# Reading substitutions in a minibinder against tRNA-specific adenosine deaminase

This site on tRNA-specific adenosine deaminase mixes aromatic and aliphatic side chains with charged groups and exposed backbone. A binder has to cover the oily parts while compensating any polar group that it takes away from water.

Target sequence: MERPSWDDYFLKISKVVADRSSCLRNKVGAVIVKDKDIISTGYNGSPQYQKNCLEIGFCYRNKNNIPSGTQLERCRAVGSHAESNAISLAARNGHSTSDSTIYITGHSVVCNQCKALIANANIKRVVLLTPKNELFEFIPSRDWTVHSVDE

Starting minibinder, 78 residues long: GPDSDAAYLIVEVEDPDGERYAYVVPNDPDAAAEAVRRAMALHDARNGDDDAPFGPRIRFRETDDPDEPLPPGVRLAN

All structures and outcomes here are computed rather than measured, and real binding may differ. Each round makes one substitution in the parent, the best binder so far.

## Round 1

Q: I'm tempted to drop V36→H from the panel. Would that mean missing a better binder?

A: No, drop it; predicted binding declines sharply. V36, in the binder's first helix, rests against target I13. With histidine there, the binder has no reliable modelled placement. A larger, polar ring probably suits this hydrophobic spot poorly.

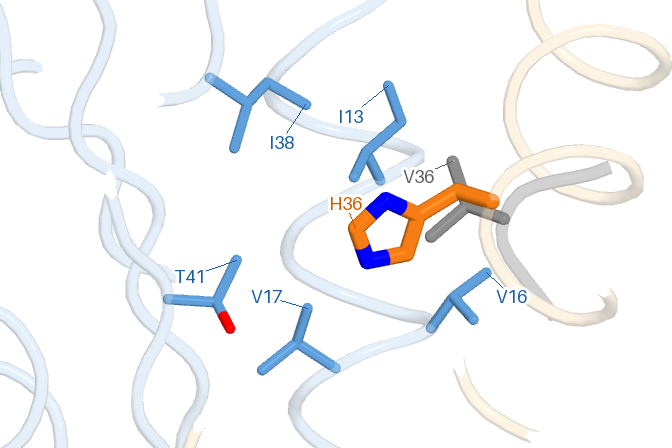
V36→H near target I13, V16 and V17, with the old side chain gray, the new one orange and target residues blue. The close-ups each come from a single predicted structure, whose polar contacts are dashed; some don't hold up in repeat predictions, and the text doesn't count them.

## Round 2

Q: Gain, loss or no change from F60→T?

A: A large predicted loss. F60, on the binder's third strand, sits among target W6, F10, I13 and I38. Threonine trades that packing for a hydrogen bond to the backbone of target K36, while binder A33 and M40 lose their packing on target K12 and V17. Threonine is probably too small and polar to cover the cluster.

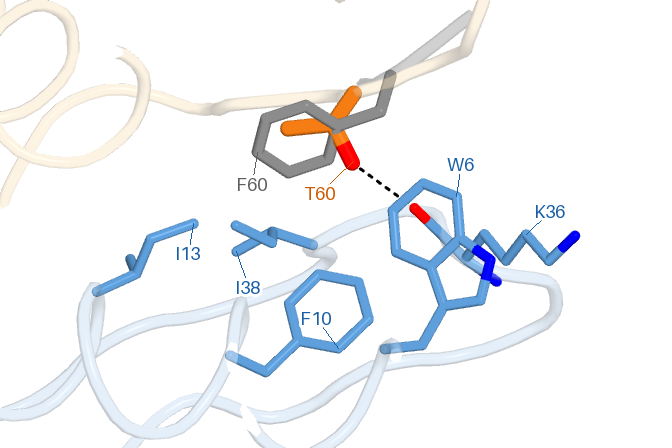
F60→T with target W6, F10, I13, K36 and I38.

## Round 3

Q: Is D3→E something I'd regret ordering, binding-wise?

A: Not really; predicted binding is about the same, and the parent stays. Binder D3, in the N-terminal loop, packs and hydrogen-bonds with target W6 and forms a salt bridge to target K36. The longer glutamate only grazes target R3, which suggests that the aspartate's contacts contribute little on balance.

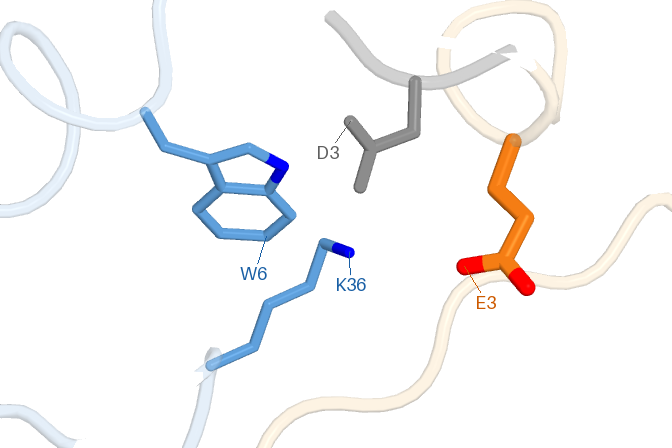
D3→E with target W6 and K36.

## Round 4

Q: Would leaving out F54→L mean missing a better binder?

A: Yes, keep it; it is predicted to bind better and becomes the parent. Binder loop residue F54 lies against target N85, L89 and R92, whereas leucine meets target R92 and N93. Binder A33 also gains packing on target I13.

Nearby, binder D49 no longer sits close to the like charge of target E55, although binder D50 and D51 lose their bonds to target Q48 and R92. Relief of that repulsion may matter as much as the leucine's own contacts.

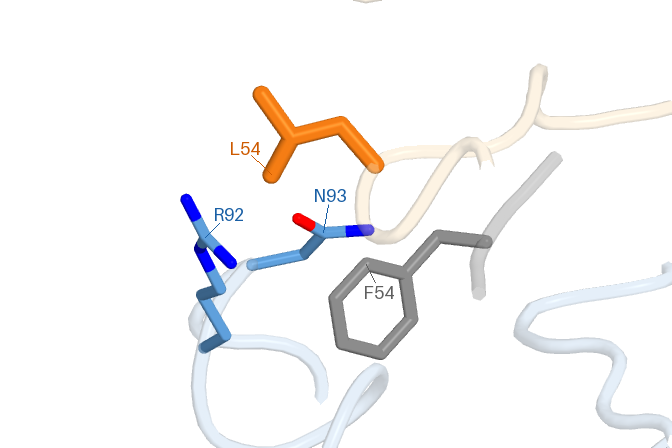
F54→L with target R92 and N93, the old binder overlaid on the new pose.

## Round 5

Q: Gain, loss or no change from G1→S?

A: A predicted loss. The backbone of G1, the binder's first residue, hydrogen-bonds to target R3. Serine only brushes target R3 through W6, and binder D3 stops packing against target W6. Glycine's backbone freedom may be what lets the terminus settle here.

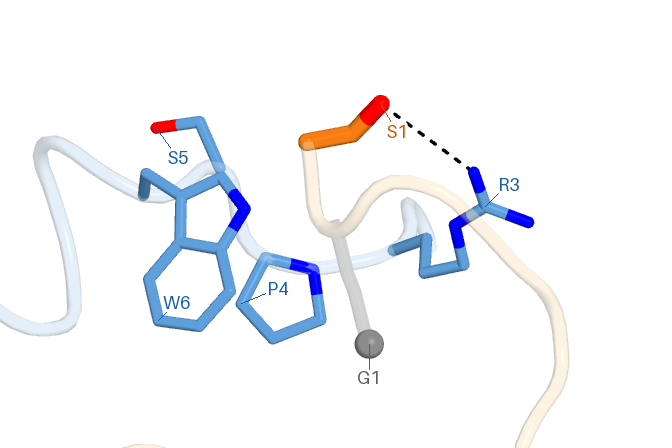
G1→S with target R3, P4, S5 and W6, the old binder overlaid on the new pose.

## Round 6

Q: Would I regret ordering F60→L?

A: Not really; modelled binding is essentially unchanged, and the parent keeps F60. Leucine retains target W6 and F10, gives up target I13 and I38, and adds a backbone hydrogen bond with target K36. Set beside threonine, it suggests that this strand position needs hydrophobic bulk but can do without a ring.

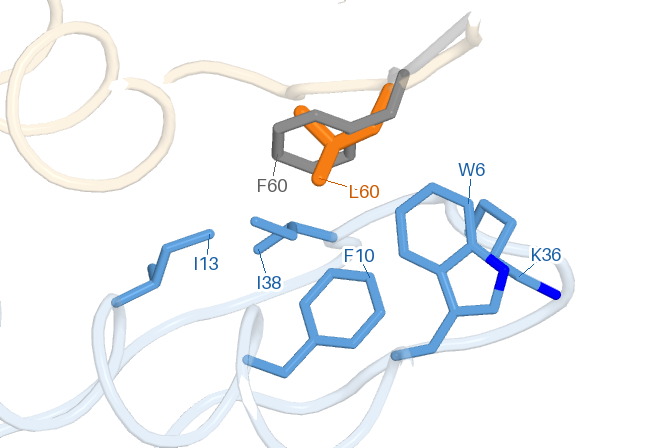
F60→L with target W6, F10, I13, K36 and I38.

## Round 7

Q: If I drop A33→L, do I miss a better binder?

A: No, drop it; predicted binding falls steeply. Both side chains reach target K12 and I13 from the binder's first helix, but with leucine the binder shifts. New contacts form elsewhere, while binder G1, P2 and D3 lose contacts with target R3, S5 and K36, respectively. The extra bulk probably pushes the helix out of place.

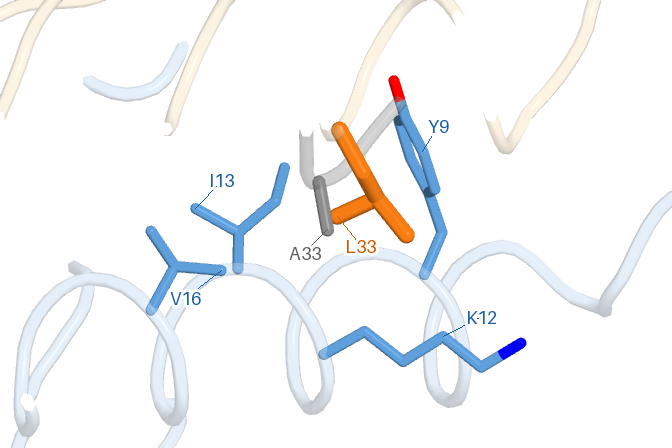
A33→L with target Y9, K12, I13 and V16.

## Round 8

Q: Gain, loss or no change from D49→P?

A: No real change is predicted, so the parent stays. In this parent, binder loop residue D49 has no lasting contact with the target, and proline makes none either. That probably explains why removing a charge and restricting the backbone matter so little.

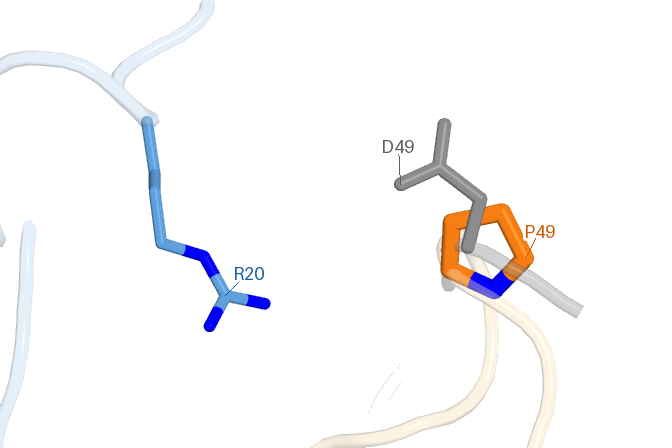
D49→P with target R20.

## Round 9

Q: Is P2→L an order I'd regret?

A: Probably; predicted binding gets worse. Binder P2 lies against target S5, W6 and Y9, and its backbone hydrogen-bonds to target R3. Leucine holds none of these, and its neighbors G1 and D3 lose contacts too. Proline's rigid ring likely shapes the whole N-terminal loop.

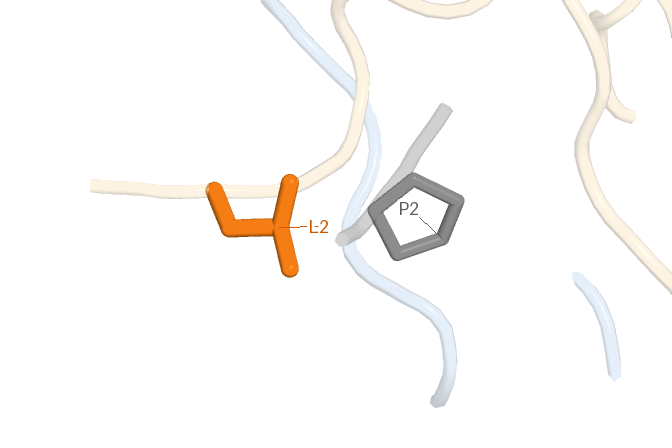
P2→L, the old binder overlaid on the new pose, with no target residue near enough to draw.

## Round 10

Q: I'm tempted to skip G1→E. Would I miss a better binder?

A: No, skip it; binding is expected to be far weaker. Glutamate packs and hydrogen-bonds with target W6 in place of glycine's bond to target R3, but binder P2 comes off target S5, W6 and Y9. The new contacts seem a poor exchange for the proline's packing.

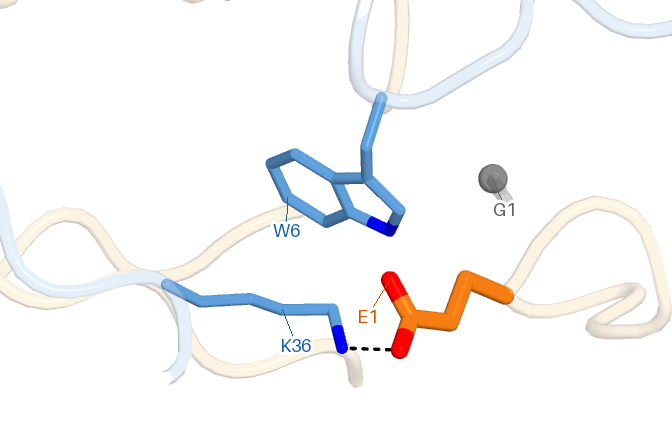
G1→E with target W6 and K36, the old binder overlaid on the new pose.

## Round 11

Q: Does G1→Q bring a gain, a loss or no change?

A: A large predicted loss. The bond to target R3 disappears, glutamine finds no stable partner, and binder P2 loses target Y9. Since glutamine is neutral, negative charge alone is unlikely to explain the result for glutamate.

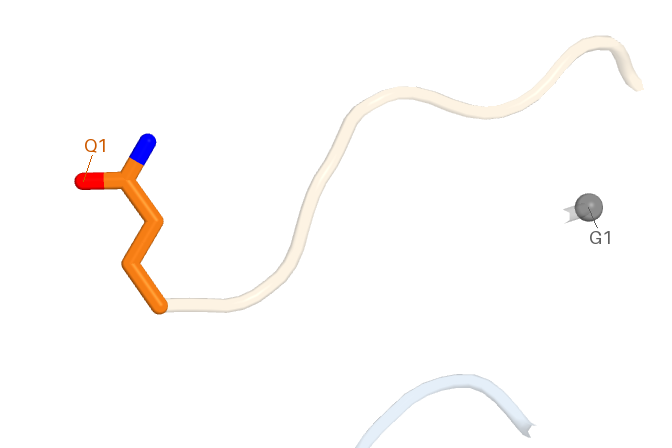
G1→Q, the old binder overlaid on the new pose, with no target residue within drawing range.

## Round 12

Q: Binding-wise, would I regret S4→W?

A: Probably; computed binding gets much worse. Binder S4 hydrogen-bonds through its backbone to target R3. Tryptophan leans on that arginine instead, while binder G1 loses its bond to it and binder P2 leaves target S5 and W6. The bulky indole appears to unseat the N-terminal loop.

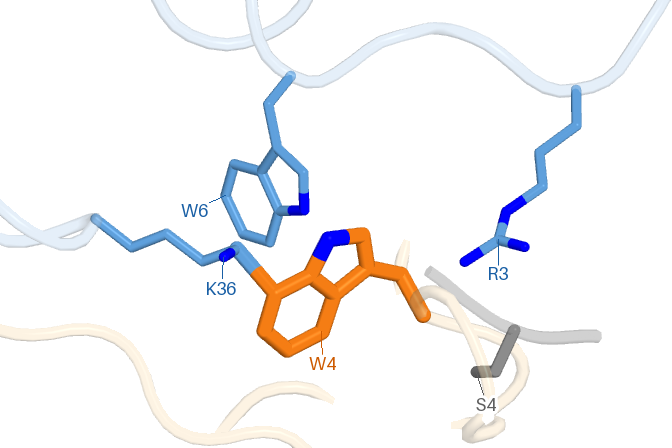
S4→W with target R3, W6 and K36.

## Round 13

Q: Would cutting P29→A from the panel cost me a better binder?

A: No, cut it; predicted binding declines. P29, at the start of the binder's first helix, fits against target P4, Y9 and K12. Alanine no longer reaches target P4, and the salt bridge from binder R59 to target D37 also goes. The proline ring probably supplies both packing surface and rigidity.

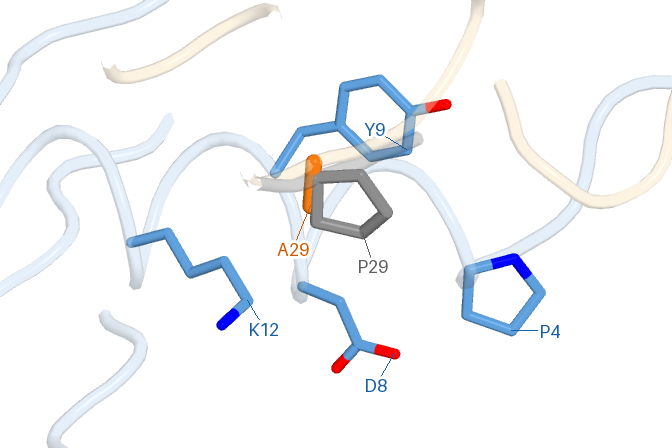
P29→A with target P4, D8, Y9 and K12.

## Round 14

Q: Gain, loss or no change from L9→F?

A: A large computed loss. L9, on the binder's first strand, touches target Y9. Phenylalanine reaches target W6 as well, but binder G1, P2 and D3 lose contacts with target R3, Y9 and W6, respectively. The ring may compete with the binder's own N-terminal loop for this surface.

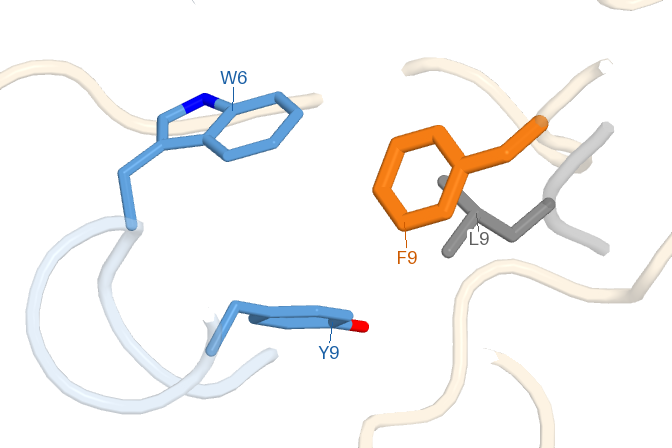
L9→F with target W6 and Y9.

## Round 15

Q: Is D30→K something I'd regret ordering?

A: Probably; predicted binding is far worse. D30, in the binder's first helix, packs against target K12 and forms a salt bridge with it. Lysine makes only glancing contact there. Replacing an attractive charge pair with a repulsive one is the likely cause, though binder R57 also loses its salt bridge to target D37.

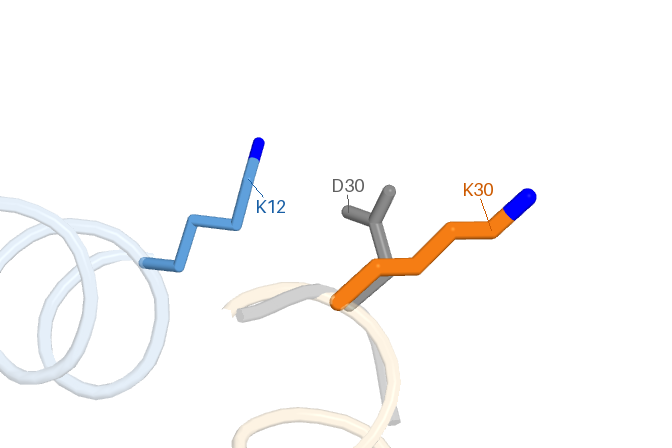
D30→K with target K12.

## Round 16

Q: Suppose I drop G1→D. Am I missing a better binder?

A: No, drop it; modelled binding declines. Aspartate loses the bond to target R3 and gains no lasting contact, while binder P2 lifts off target S5, W6 and Y9. Every replacement tried for G1 loses that bond and disturbs a neighbor, suggesting that the terminus fits best without a side chain.

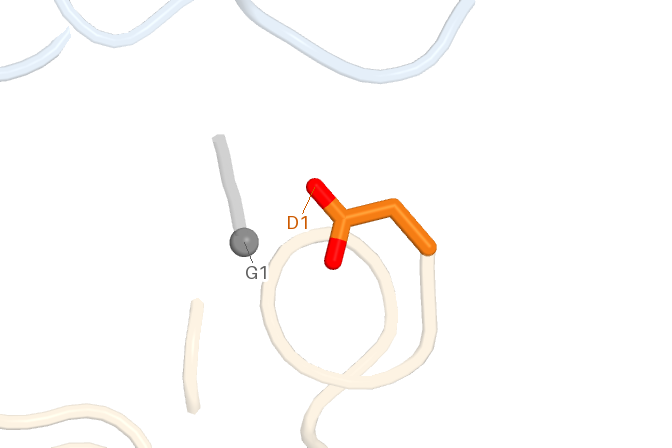
G1→D, the old binder overlaid on the new pose, with no target residue close enough to show.

## Round 17

Q: Gain, loss or no change from G55→N?

A: A predicted gain, and this becomes the parent. Binder loop residue G55 only skims target N93. Asparagine packs against target S40 and T41, hydrogen-bonds to both the backbone and side chain of that threonine, and bonds through its own backbone to target N93. Binder M40 and A52 also gain contacts with target T41 and R92. An amide both donates and accepts hydrogen bonds, which probably suits this polar stretch of target strand.

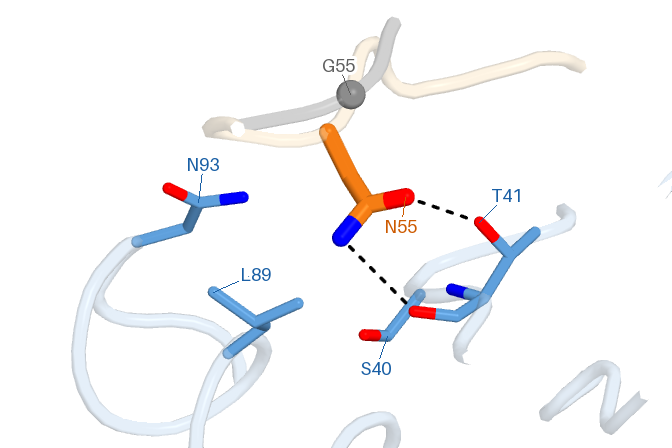
G55→N with target S40, T41, L89 and N93.

## Round 18

Q: Would I regret ordering D28→T?

A: Not really; expected binding is about the same, and the parent stays. Just before the binder's first helix, either residue hydrogen-bonds to target Y9 through its backbone, so the side chain plausibly matters little.

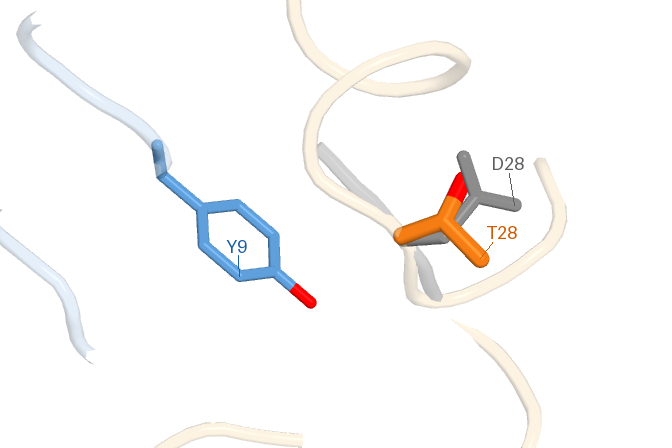
D28→T with target Y9.

## Round 19

Q: I'm tempted to drop A33→E. Would that mean missing a better binder?

A: No, drop it; predicted binding is much weaker. Binder A33 sits against target K12 and I13. Glutamate instead forms a salt bridge with that lysine and reaches target V16, while binder D30 and M40 lose packing on target K12 and V17. As with leucine, the side chain seems too large for this helix position.

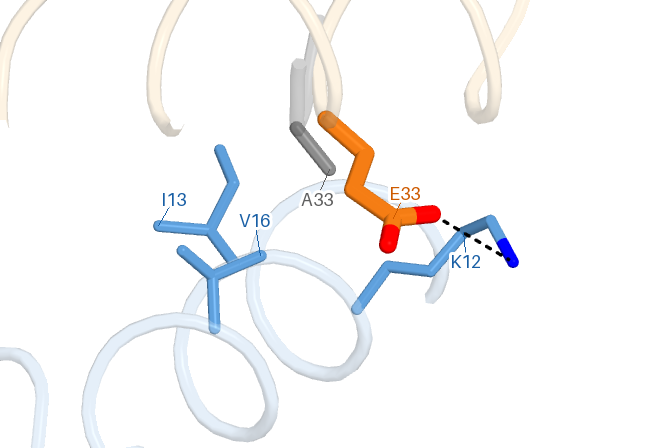
A33→E with target K12, I13 and V16.

## The resulting design and what the target wants

The best design carries F54→L and G55→N. Its interface is modelled with confidence, and it is predicted to bind far better than the starting design.

Final sequence: GPDSDAAYLIVEVEDPDGERYAYVVPNDPDAAAEAVRRAMALHDARNGDDDAPLNPRIRFRETDDPDEPLPPGVRLAN

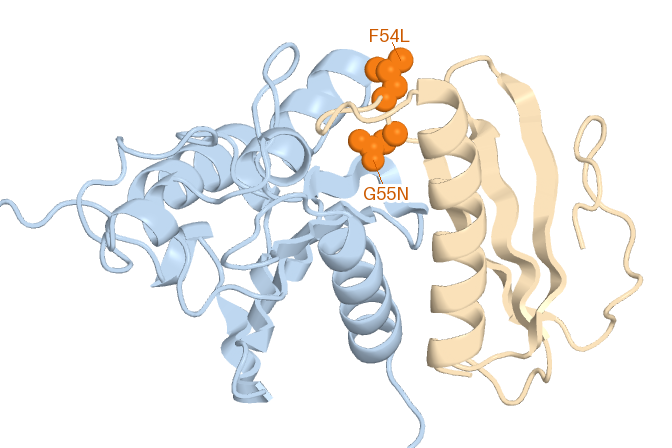
The final complex, with the target pale blue, the binder pale orange and the changed side chains, L54 and N55, as orange spheres.

The predictions favor a sizeable hydrophobic side chain, phenylalanine or leucine, at binder position 60 against target W6 and F10. Along the binder's first helix, they favor proline at 29, an acidic residue at 30 facing target K12, and compact nonpolar A33 and V36 against target I13.

In the binder's loops, they prefer leucine to phenylalanine at 54, beside target R92, and a hydrogen-bonding asparagine at 55, beside target T41. They also favor keeping binder G1, P2 and S4 around target R3 through Y9, with binder L9 alongside. Binder positions 3, 28 and 49 tolerate the substitutions tried.

The predictions argue against a side chain at binder position 1, added bulk at 4, 9, 33 or 36, a positive charge at 30, and a small polar residue at 60. A new contact is best judged together with what it costs the neighboring residues.